Client: The target is an archaeal Nitrosopumilus output domain-containing protein: MPRKSSKDLLKKVIEETLAEYGGEPVKNAVLFHLTKIHGIKPEDVIQKPEEFVKALNDIYGPFEKIIEKELYEKIAQLYGLDCKKKGLVELVKELKT

My starting nanobody is: QVQLVEYGGGSVQAGGYLRLSCVASGSSSYFFRAGWYRQAPGKERELVASIFSNSRTYYADSVKGRFTISRDNAKNTVYLQMNSLKPEDTAVYYCAALVLTGTIRYYWGQGTQVTVSS

Predicted complex (target, then binder):
């Protein structure tokens, strides 16, 4: 289980990645969609990884694999995880334990 | 409502050049991400190139150094310059874009055929 400060860092990393793909207006639009359509916040990625990825796919469509790869790499770096996992869902499941 | 239309496909000899364009209609919003995908018969659709609103680009390894993606925001158009074409570049090429108009939505074009003869 990540510490509270690690959850804050995770949220920050996710939000920065979203902003990198279109600035603050895009980040805010994506967060709004996650919250209003899917009931998901960035910090939910660890507890609800399948729902988080499904929500990203609904938003990003053909671009979902790109954003998922960016998140995978940054989250793996944040927690010092091995990049051998197949995808974001499998990667963050290690953090639940 | 946004519609994406691809132009510029056709047949060329190996070593030749083509320039694809993807024109968006119906929105005053920017493409904050746009890209080109391709699908050869019997294969999965694959990402070829993508461009972000900040002009960052991504290229598949198979096209690096040969293809260039660019955008013209005033015309709501994304381009793919394809140089040094090879027979393995033969595919239907699809434009895709993420657009912010009040909400975030993605769109696909209908595709344009590119055929490269040896």
């Amino acid at each position: 289980m990540p510490r509270k400060s690690s959850k804050d860092l995770l949220k920050k990393v996710i939000e920065e990645t979203l902003a990198e793909y279109g600035g603050e207006p895009v980040k805010n639009a994506v967060l709004f969609h996650l919250t209003k359509i899917h009931g998901i916040k960035p910090e939910d990625v660890i507890q609800k990884p399948e729902e988080f990825v499904k929500a990203l796919n609904d938003i990003y469509g053909p671009f979902e694999k790109i954003i998922e790869k960016e998140l995978y790499e940054k989250i793996a770096q944040l927690y010092g995880l091995d990049c051998k996992k197949k995808g974001l869902v499998e990667l963050v499941k290690e953090l639940k334990t | 409502q946004v519609q994406l239309v691809e132009y510029g496909g056709g047949s060329v000899q190996a070593g030749g050049y083509l320039r694809l364009s993807c024109v968006a209609s119906g929105s005053s919003s920017y493409f904050f991400r746009a890209g080109w995908y391709r699908q050869a018969p019997g294969k999965e659709r694959e990402l070829v190139a993508s461009i972000f609103s900040n002009s960052r680009t991504y290229y598949a390894d198979s096209v690096k150094g040969r293809f260039t993606i660019s955008r013209d925001n005033a015309k709501n158009t994304v381009y793919l310059q394809m140089n040094s074409l090879k027979p393995e570049d033969t595919a239907v090429y699809y434009c895709a874009a993420l657009v912010l108009t009040g909400t975030i939505r993605y769109y696909w074009g209908q595709g344009t055929q590119v055929t490269v003869s040896s």

Where does it sit?

Consultant: On a largely helical patch of the target, including Glu20, Pro25, Val26, Tyr60, Phe63 and Ile66, with Tyr21, Gly22, Gly61 and Pro62 in loops. The binder uses its three variable loops, CDR1 to CDR3, and some framework. Numbering is sequential along each chain. All structures and outcomes here are computed, not measured.

Client: What does Phe32Ile + Ser50Trp + Phe52Tyr + Asn54His do? In CDR1, Phe32 touches the target's Gly22 and Val26. In CDR2, Phe52 meets Tyr21, Ser50 grazes Phe63 and Ile66, and Asn54 grazes Glu20.

Consultant: The modelled interface deteriorates sharply, and no reliable pose emerges. Tryptophan may crowd the space around the small serine, but the four swaps cannot be separated. The starting design remains the parent.

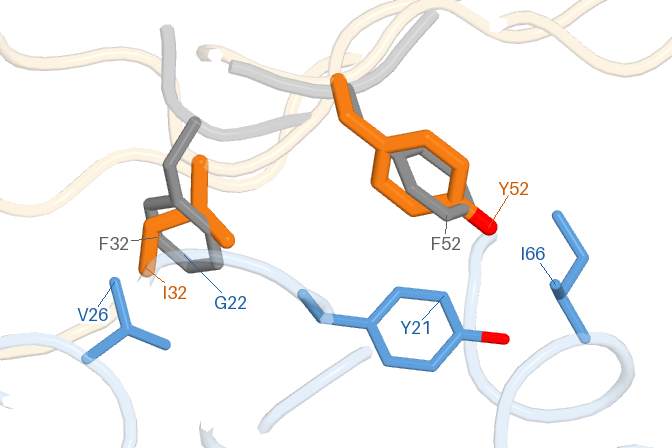
Phe52Tyr and Phe32Ile overlaid on the parent's pose near the target's Tyr21 and Val26, with old side chains gray, new ones orange and target residues blue. Dashes in these pictures mark polar contacts in a single prediction; a bond that most other predictions lack is treated as absent in the text.

Client: And Leu100Ile? This CDR3 leucine rests on the target's Pro25.

Consultant: It is a poorer predicted binder, with an uncertain placement. Branching nearer the backbone might fit less well here, though no dependable contacts confirm that.

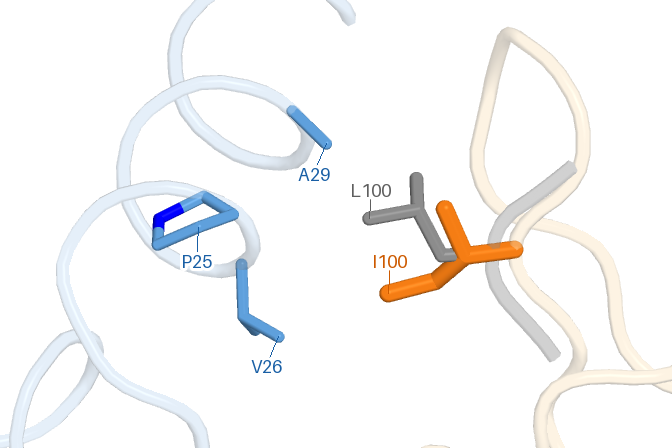
Leu100Ile near the target's Pro25, Val26 and Ala29.

Client: What about Tyr106Phe? Tyr106, also in CDR3, lies across the target's Tyr60, Gly61 and Pro62.

Consultant: That is predicted to weaken binding greatly, leaving no trustworthy pose. Only a hydroxyl is removed, so it presumably matters, although the parent's contacts don't show why.

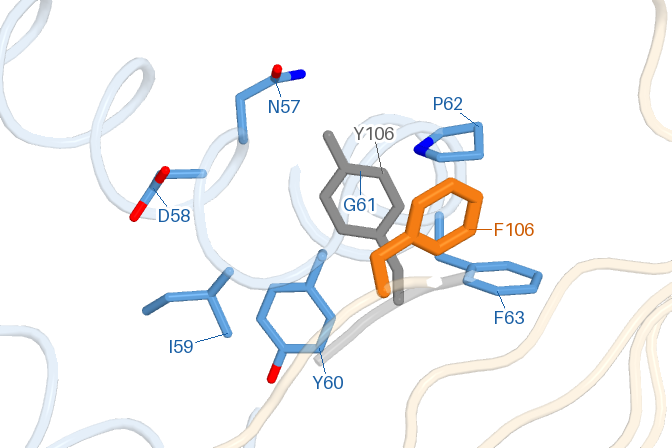
Tyr106Phe beside the target's Tyr60, Gly61 and Pro62.

Client: How does Phe32Val fare, replacing the ring against the target's Gly22 and Val26?

Consultant: The modelled interface improves greatly, and this becomes the parent. Valine keeps the Val26 contact, and the binder's Ser53 gains a hydrogen bond to the target's Gly22 backbone, while binder Ile104 leaves Ile59. Removing the ring probably lets CDR2 approach that backbone.

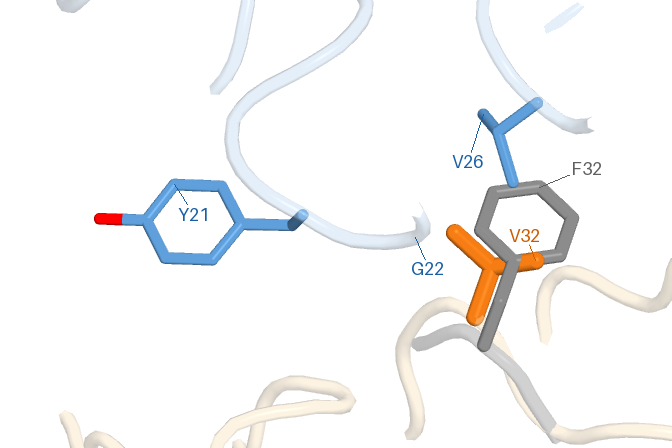
Phe32Val with the target's Tyr21, Gly22 and Val26.

Client: Is Phe52Arg any different? Phe52 now touches the target's Tyr21 and Ile66.

Consultant: Predicted binding is essentially unchanged, so the parent stays. Arginine lies against Tyr21, hydrogen bonds to it and forms a salt bridge with the target's Glu70. These polar gains may just offset losing the hydrophobic contact with Ile66.

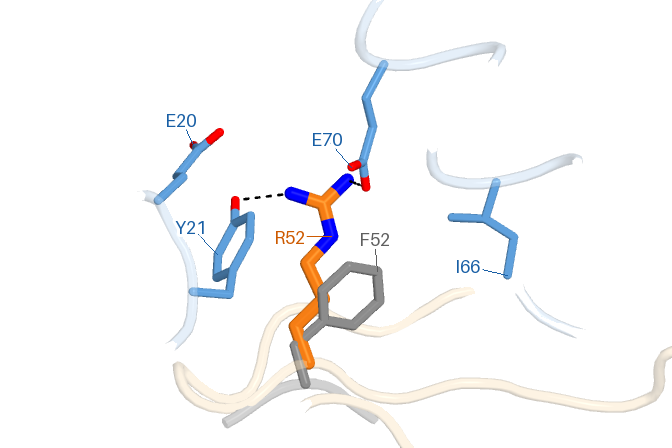
Phe52Arg among the target's Tyr21, Ile66 and Glu70.

Client: What happens with Ile104Val? In CDR3, Ile104 currently contacts the target's Ala29 and Val30.

Consultant: The result is a much poorer predicted binder. Valine meets the target's Val26 instead, and binder Ser53 shifts its backbone hydrogen bond from Gly22 to Tyr21. That distant change suggests this parent's pose is easily disturbed.

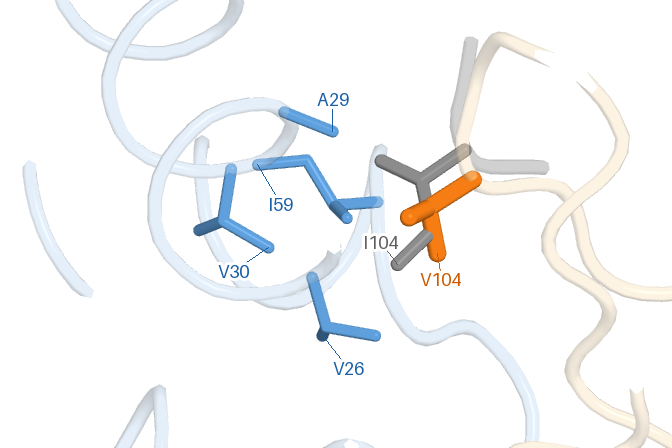
Ile104Val near the target's Val26, Ala29 and Val30.

Client: Take Val32Phe + Phe52Trp + Asn54Leu + Ala97Tyr. Val32 touches the target's Val26, Phe52 meets Tyr21 and Ile66, Asn54 meets Tyr21, and Ala97 in CDR3 skims Phe63.

Consultant: The modelled interface deteriorates severely, with no credible pose. Restoring Phe32 undoes the earlier gain and probably contributes, but the other added bulk could too.

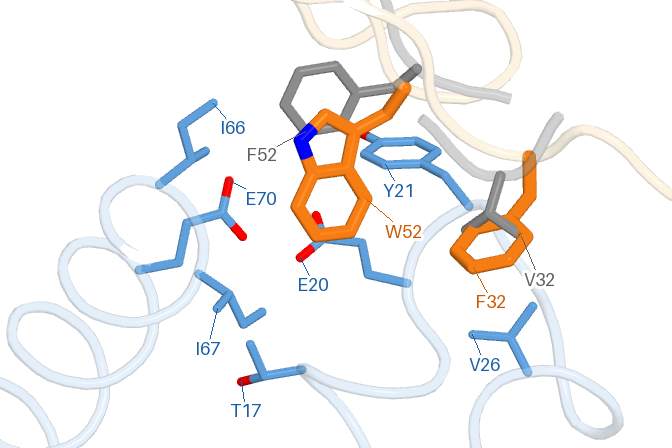
Phe52Trp and Val32Phe near the target's Tyr21, Val26 and Ile66.

Client: And Gly35Tyr + Phe52Leu + Ser53Val + Leu98His? Gly35 in CDR1 skims the target's Phe63, Phe52 touches Tyr21 and Ile66, Ser53 bonds to Gly22, and Leu98 in CDR3 meets Tyr60 and Phe63.

Consultant: Predicted binding weakens drastically, and the binder cannot be placed reliably. Valine lacks serine's hydrogen-bonding hydroxyl, and histidine brings polarity to an aromatic patch; either might contribute.

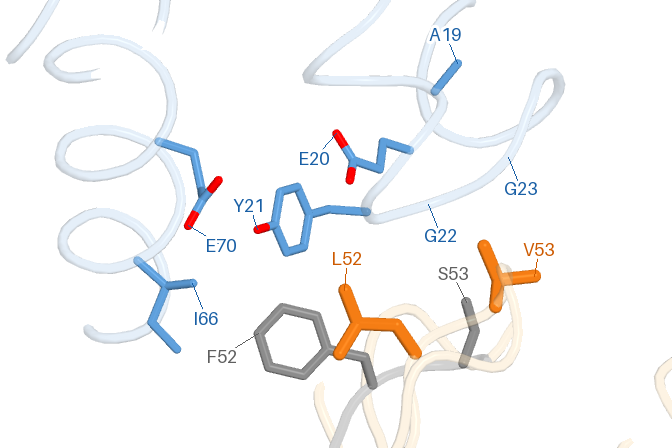
Ser53Val and Phe52Leu near the target's Tyr21, Gly22 and Ile66.

Client: What of Ala34Ile? That CDR1 alanine hardly reaches the target's Phe63.

Consultant: It makes a far poorer predicted binder. Isoleucine hardly reaches Phe63 either. The binder's Arg33 picks up Ile66 but loses its salt bridge to Glu70, Phe52 leaves Ile66, and Ser53 loses its Gly22 bond. The extra bulk likely displaces neighboring binder residues.

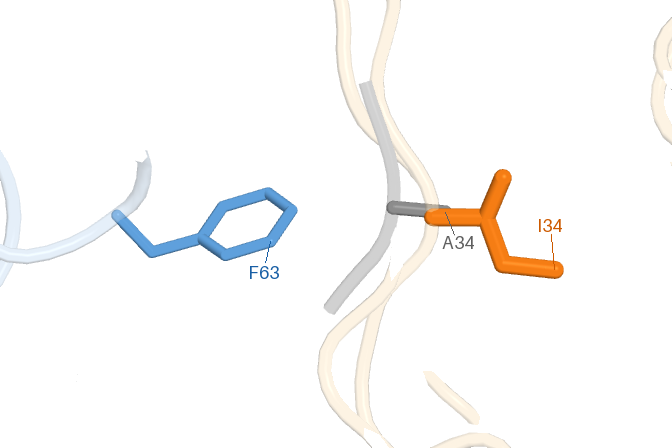
Ala34Ile beside the target's Phe63.

Client: Consider Arg33Lys + Ser53Asn + Arg105Tyr + Tyr106Met. Arg33 in CDR1 touches the target's Phe63 and pairs with Glu70, Ser53 bonds to Gly22, Arg105 in CDR3 brushes Ile59, and Tyr106 covers Tyr60 through Pro62.

Consultant: The modelled interface deteriorates heavily, and its geometry is uncertain. Losing Tyr106 is a plausible cause, given the phenylalanine result, but is not isolated here.

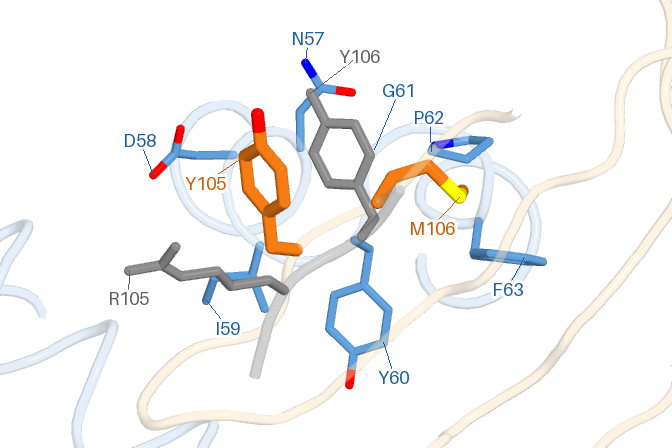
Tyr106Met and Arg105Tyr overlaid on the parent's pose beside the target's Ile59 through Pro62.

Client: How about Arg33Ile + Phe52Arg + Ser53Asp + Leu100Tyr? Arg33 contacts the target's Phe63 and Glu70, Phe52 touches Tyr21 and Ile66, Ser53 bonds to Gly22, and Leu100 rests on Pro25 and Val26.

Consultant: This is a better predicted binder and becomes the parent. Ile33 sits against the target's Tyr21 and Phe63. Arg52 touches Tyr21 and bonds to the Glu20 backbone, while Asp53 and Tyr100 keep their predecessors' partners. Binder Val32 gains Tyr21, Asn54 and Arg56 lose their contacts with it, and Ile104 leaves the target's Val30. Nonpolar isoleucine plausibly suits the two aromatic rings, but the credit belongs to the set; Phe52Arg alone was neutral.

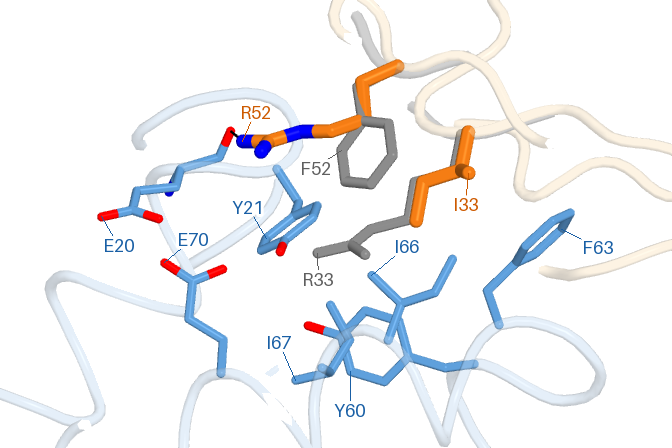
Arg33Ile and Phe52Arg near the target's Glu20, Tyr21 and Phe63.

Client: Then Val32Ile + Ile33Met + Arg52Phe + Tyr106Ser? Val32 touches the target's Tyr21 and Val26, Ile33 meets Tyr21 and Phe63, Arg52 holds Glu20 and Tyr21, and Tyr106 spans Tyr60 through Pro62.

Consultant: Together they are predicted to weaken binding. Ile32 keeps the same partners, Met33 adds the target's Tyr60 and Ile67, and Phe52 trades Glu20 for Ile66. Binder Asn54 and Arg56 engage Glu20 instead. Ser106 retains only Pro62, so losing that ring may outweigh the additions.

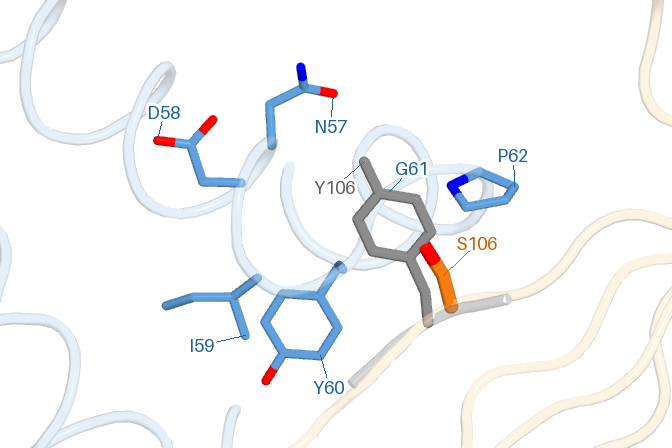
Tyr106Ser beside the target's Tyr60, Gly61 and Pro62.

Client: What does Tyr30Val + Arg52Asp + Tyr100Ser + Ile104Leu do? Tyr30 in CDR1 bonds to the target's Gly22 backbone, Arg52 holds Glu20 and Tyr21, Tyr100 covers Pro25 and Val26, and Ile104 touches Ala29.

Consultant: The modelled interface deteriorates. The binder's new Val30 has no stable partner, Asp52 keeps only Tyr21, Ser100 just grazes Val26, and Leu104 moves to Val26. Binder Asn54 and Arg56 again engage Glu20, apparently too little to make up for two lost tyrosines and the arginine.

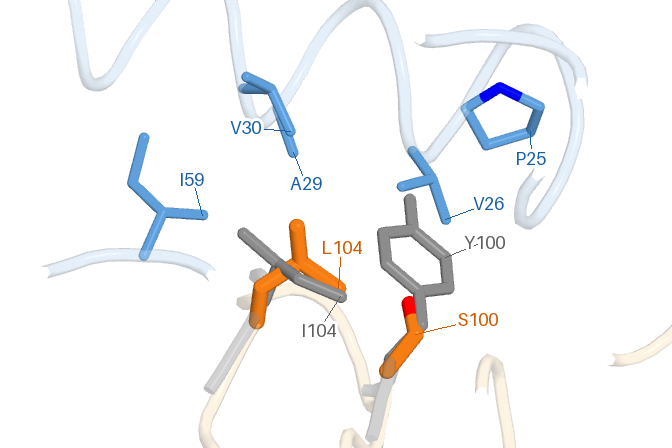
Ile104Leu and Tyr100Ser near the target's Pro25, Val26 and Ala29.

Client: And Leu98Gly, where the leucine lies against the target's Tyr60 and Phe63?

Consultant: Binding is predicted to weaken sharply. Glycine scarcely reaches Phe63, binder Ile104 shifts from Ala29 to Tyr60, and Arg52 moves its hydrogen bond from Glu20 to Tyr21. Leucine probably fills a hydrophobic space between the rings, and glycine may also loosen the loop.

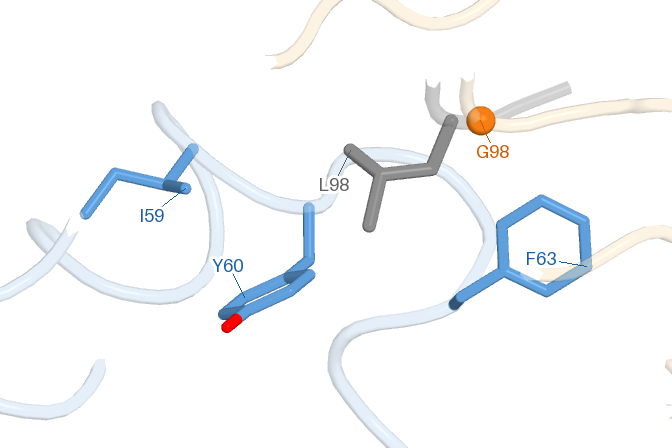
Leu98Gly beside the target's Tyr60 and Phe63.

Client: What about Ile104Val on this parent, where Ile104 touches only the target's Ala29?

Consultant: Predicted binding holds about level, and the parent stays. Valine again moves to the target's Val26, but nothing else shifts. The earlier penalty therefore seems to depend on the surrounding residues.

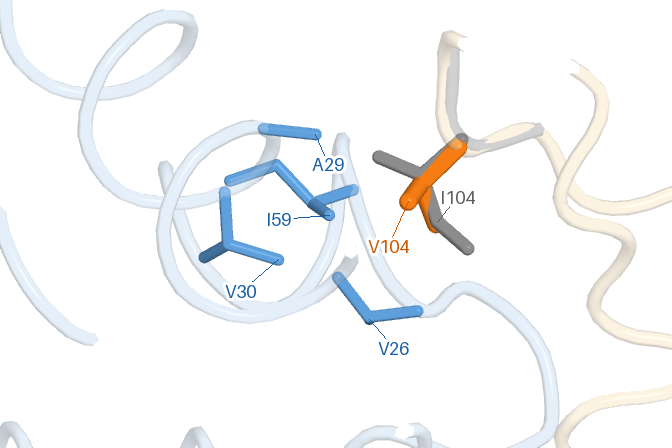
Ile104Val with the target's Val26 and Ala29.

Client: Take Tyr30Met + Ile33Lys + Gly35Asp + Ala96Leu. Tyr30 bonds to the target's Gly22, Ile33 meets Tyr21 and Phe63, Gly35 skims Phe63, and Ala96 in CDR3 touches Pro62 and Phe63.

Consultant: That gives a far poorer predicted binder with no dependable pose. New charges and added bulk around Phe63 could be responsible, though no single swap can be blamed.

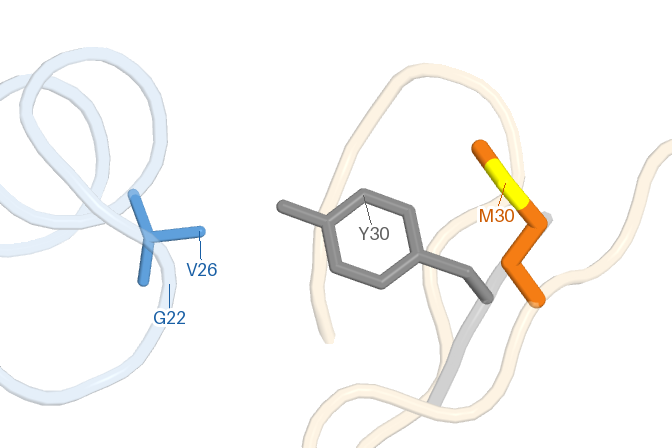
Tyr30Met overlaid on the parent's pose near the target's Gly22 and Val26.

Client: How does Tyr30Trp + Ala96Gly + Leu98Ala + Tyr106Arg fare? Tyr30 bonds to the target's Gly22, Ala96 touches Pro62 and Phe63, Leu98 meets Tyr60 and Phe63, and Tyr106 spans Tyr60 through Pro62.

Consultant: The modelled interface deteriorates. Arg106 touches Tyr60 and Gly61 and bonds to the backbone of the target's Asp58 and Ile59. However, Trp30 finds no lasting contact, Gly96 barely reaches Phe63, and Ala98 keeps only Tyr60. Binder Tyr37 and Asp53 lose their backbone bonds. Those losses probably outweigh the gains, including new Phe63 contacts from binder Leu47 and Ser50.

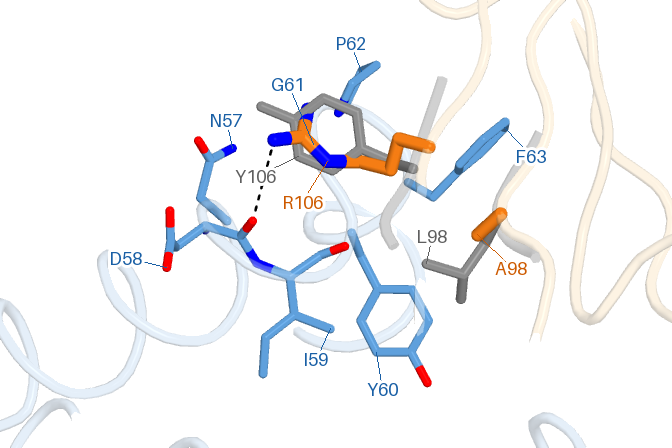
Tyr106Arg and Leu98Ala along the target's Asp58 through Phe63.

Client: Which design comes out best?

Consultant: The one carrying Phe32Val + Arg33Ile + Phe52Arg + Ser53Asp + Leu100Tyr. It is a far better predicted binder than the start, with a confidently modelled interface: QVQLVEYGGGSVQAGGYLRLSCVASGSSSYFVIAGWYRQAPGKERELVASIRDNSRTYYADSVKGRFTISRDNAKNTVYLQMNSLKPEDTAVYYCAALVYTGTIRYYWGQGTQVTVSS

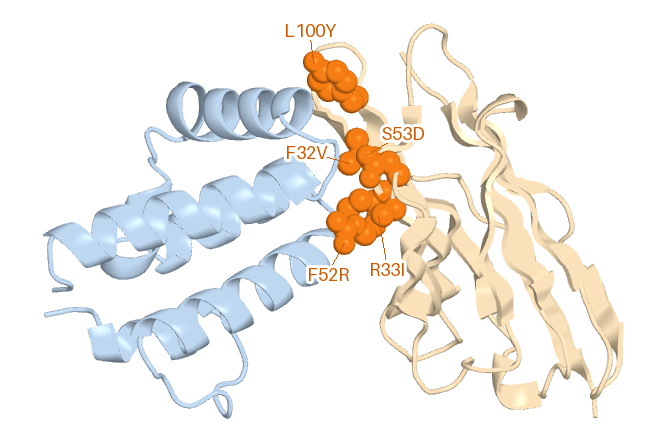
The final complex, with the target pale blue, the binder pale orange and side chains that differ from the start as orange spheres.

Client: So what does this target want from a binder?

Consultant: The predictions favor hydrophobic contact ringed by hydrogen bonds to the target's backbone. On the binder, Leu98 lies against the target's Tyr60 and Phe63, Tyr106 covers Tyr60 through Pro62, and Ala96 and framework Tyr37 and Trp108 surround Pro62. Compact, nonpolar Val32 and Ile33 meet Tyr21, while Tyr100 covers Pro25 and Val26. Binder Tyr30 and Asp53 bond to the Gly22 backbone, Arg52 to that of Glu20, and Tyr37 to that of Pro62. Support for Ile33, Arg52, Asp53 and Tyr100 comes only as a group.

The predictions disfavor phenylalanine at binder positions 32 and 106, isoleucine at 34 and 100, and glycine at 98. Valine at 104 is tolerated on only one of the two parents. Extra salt bridges alone are no promise of stronger predicted binding.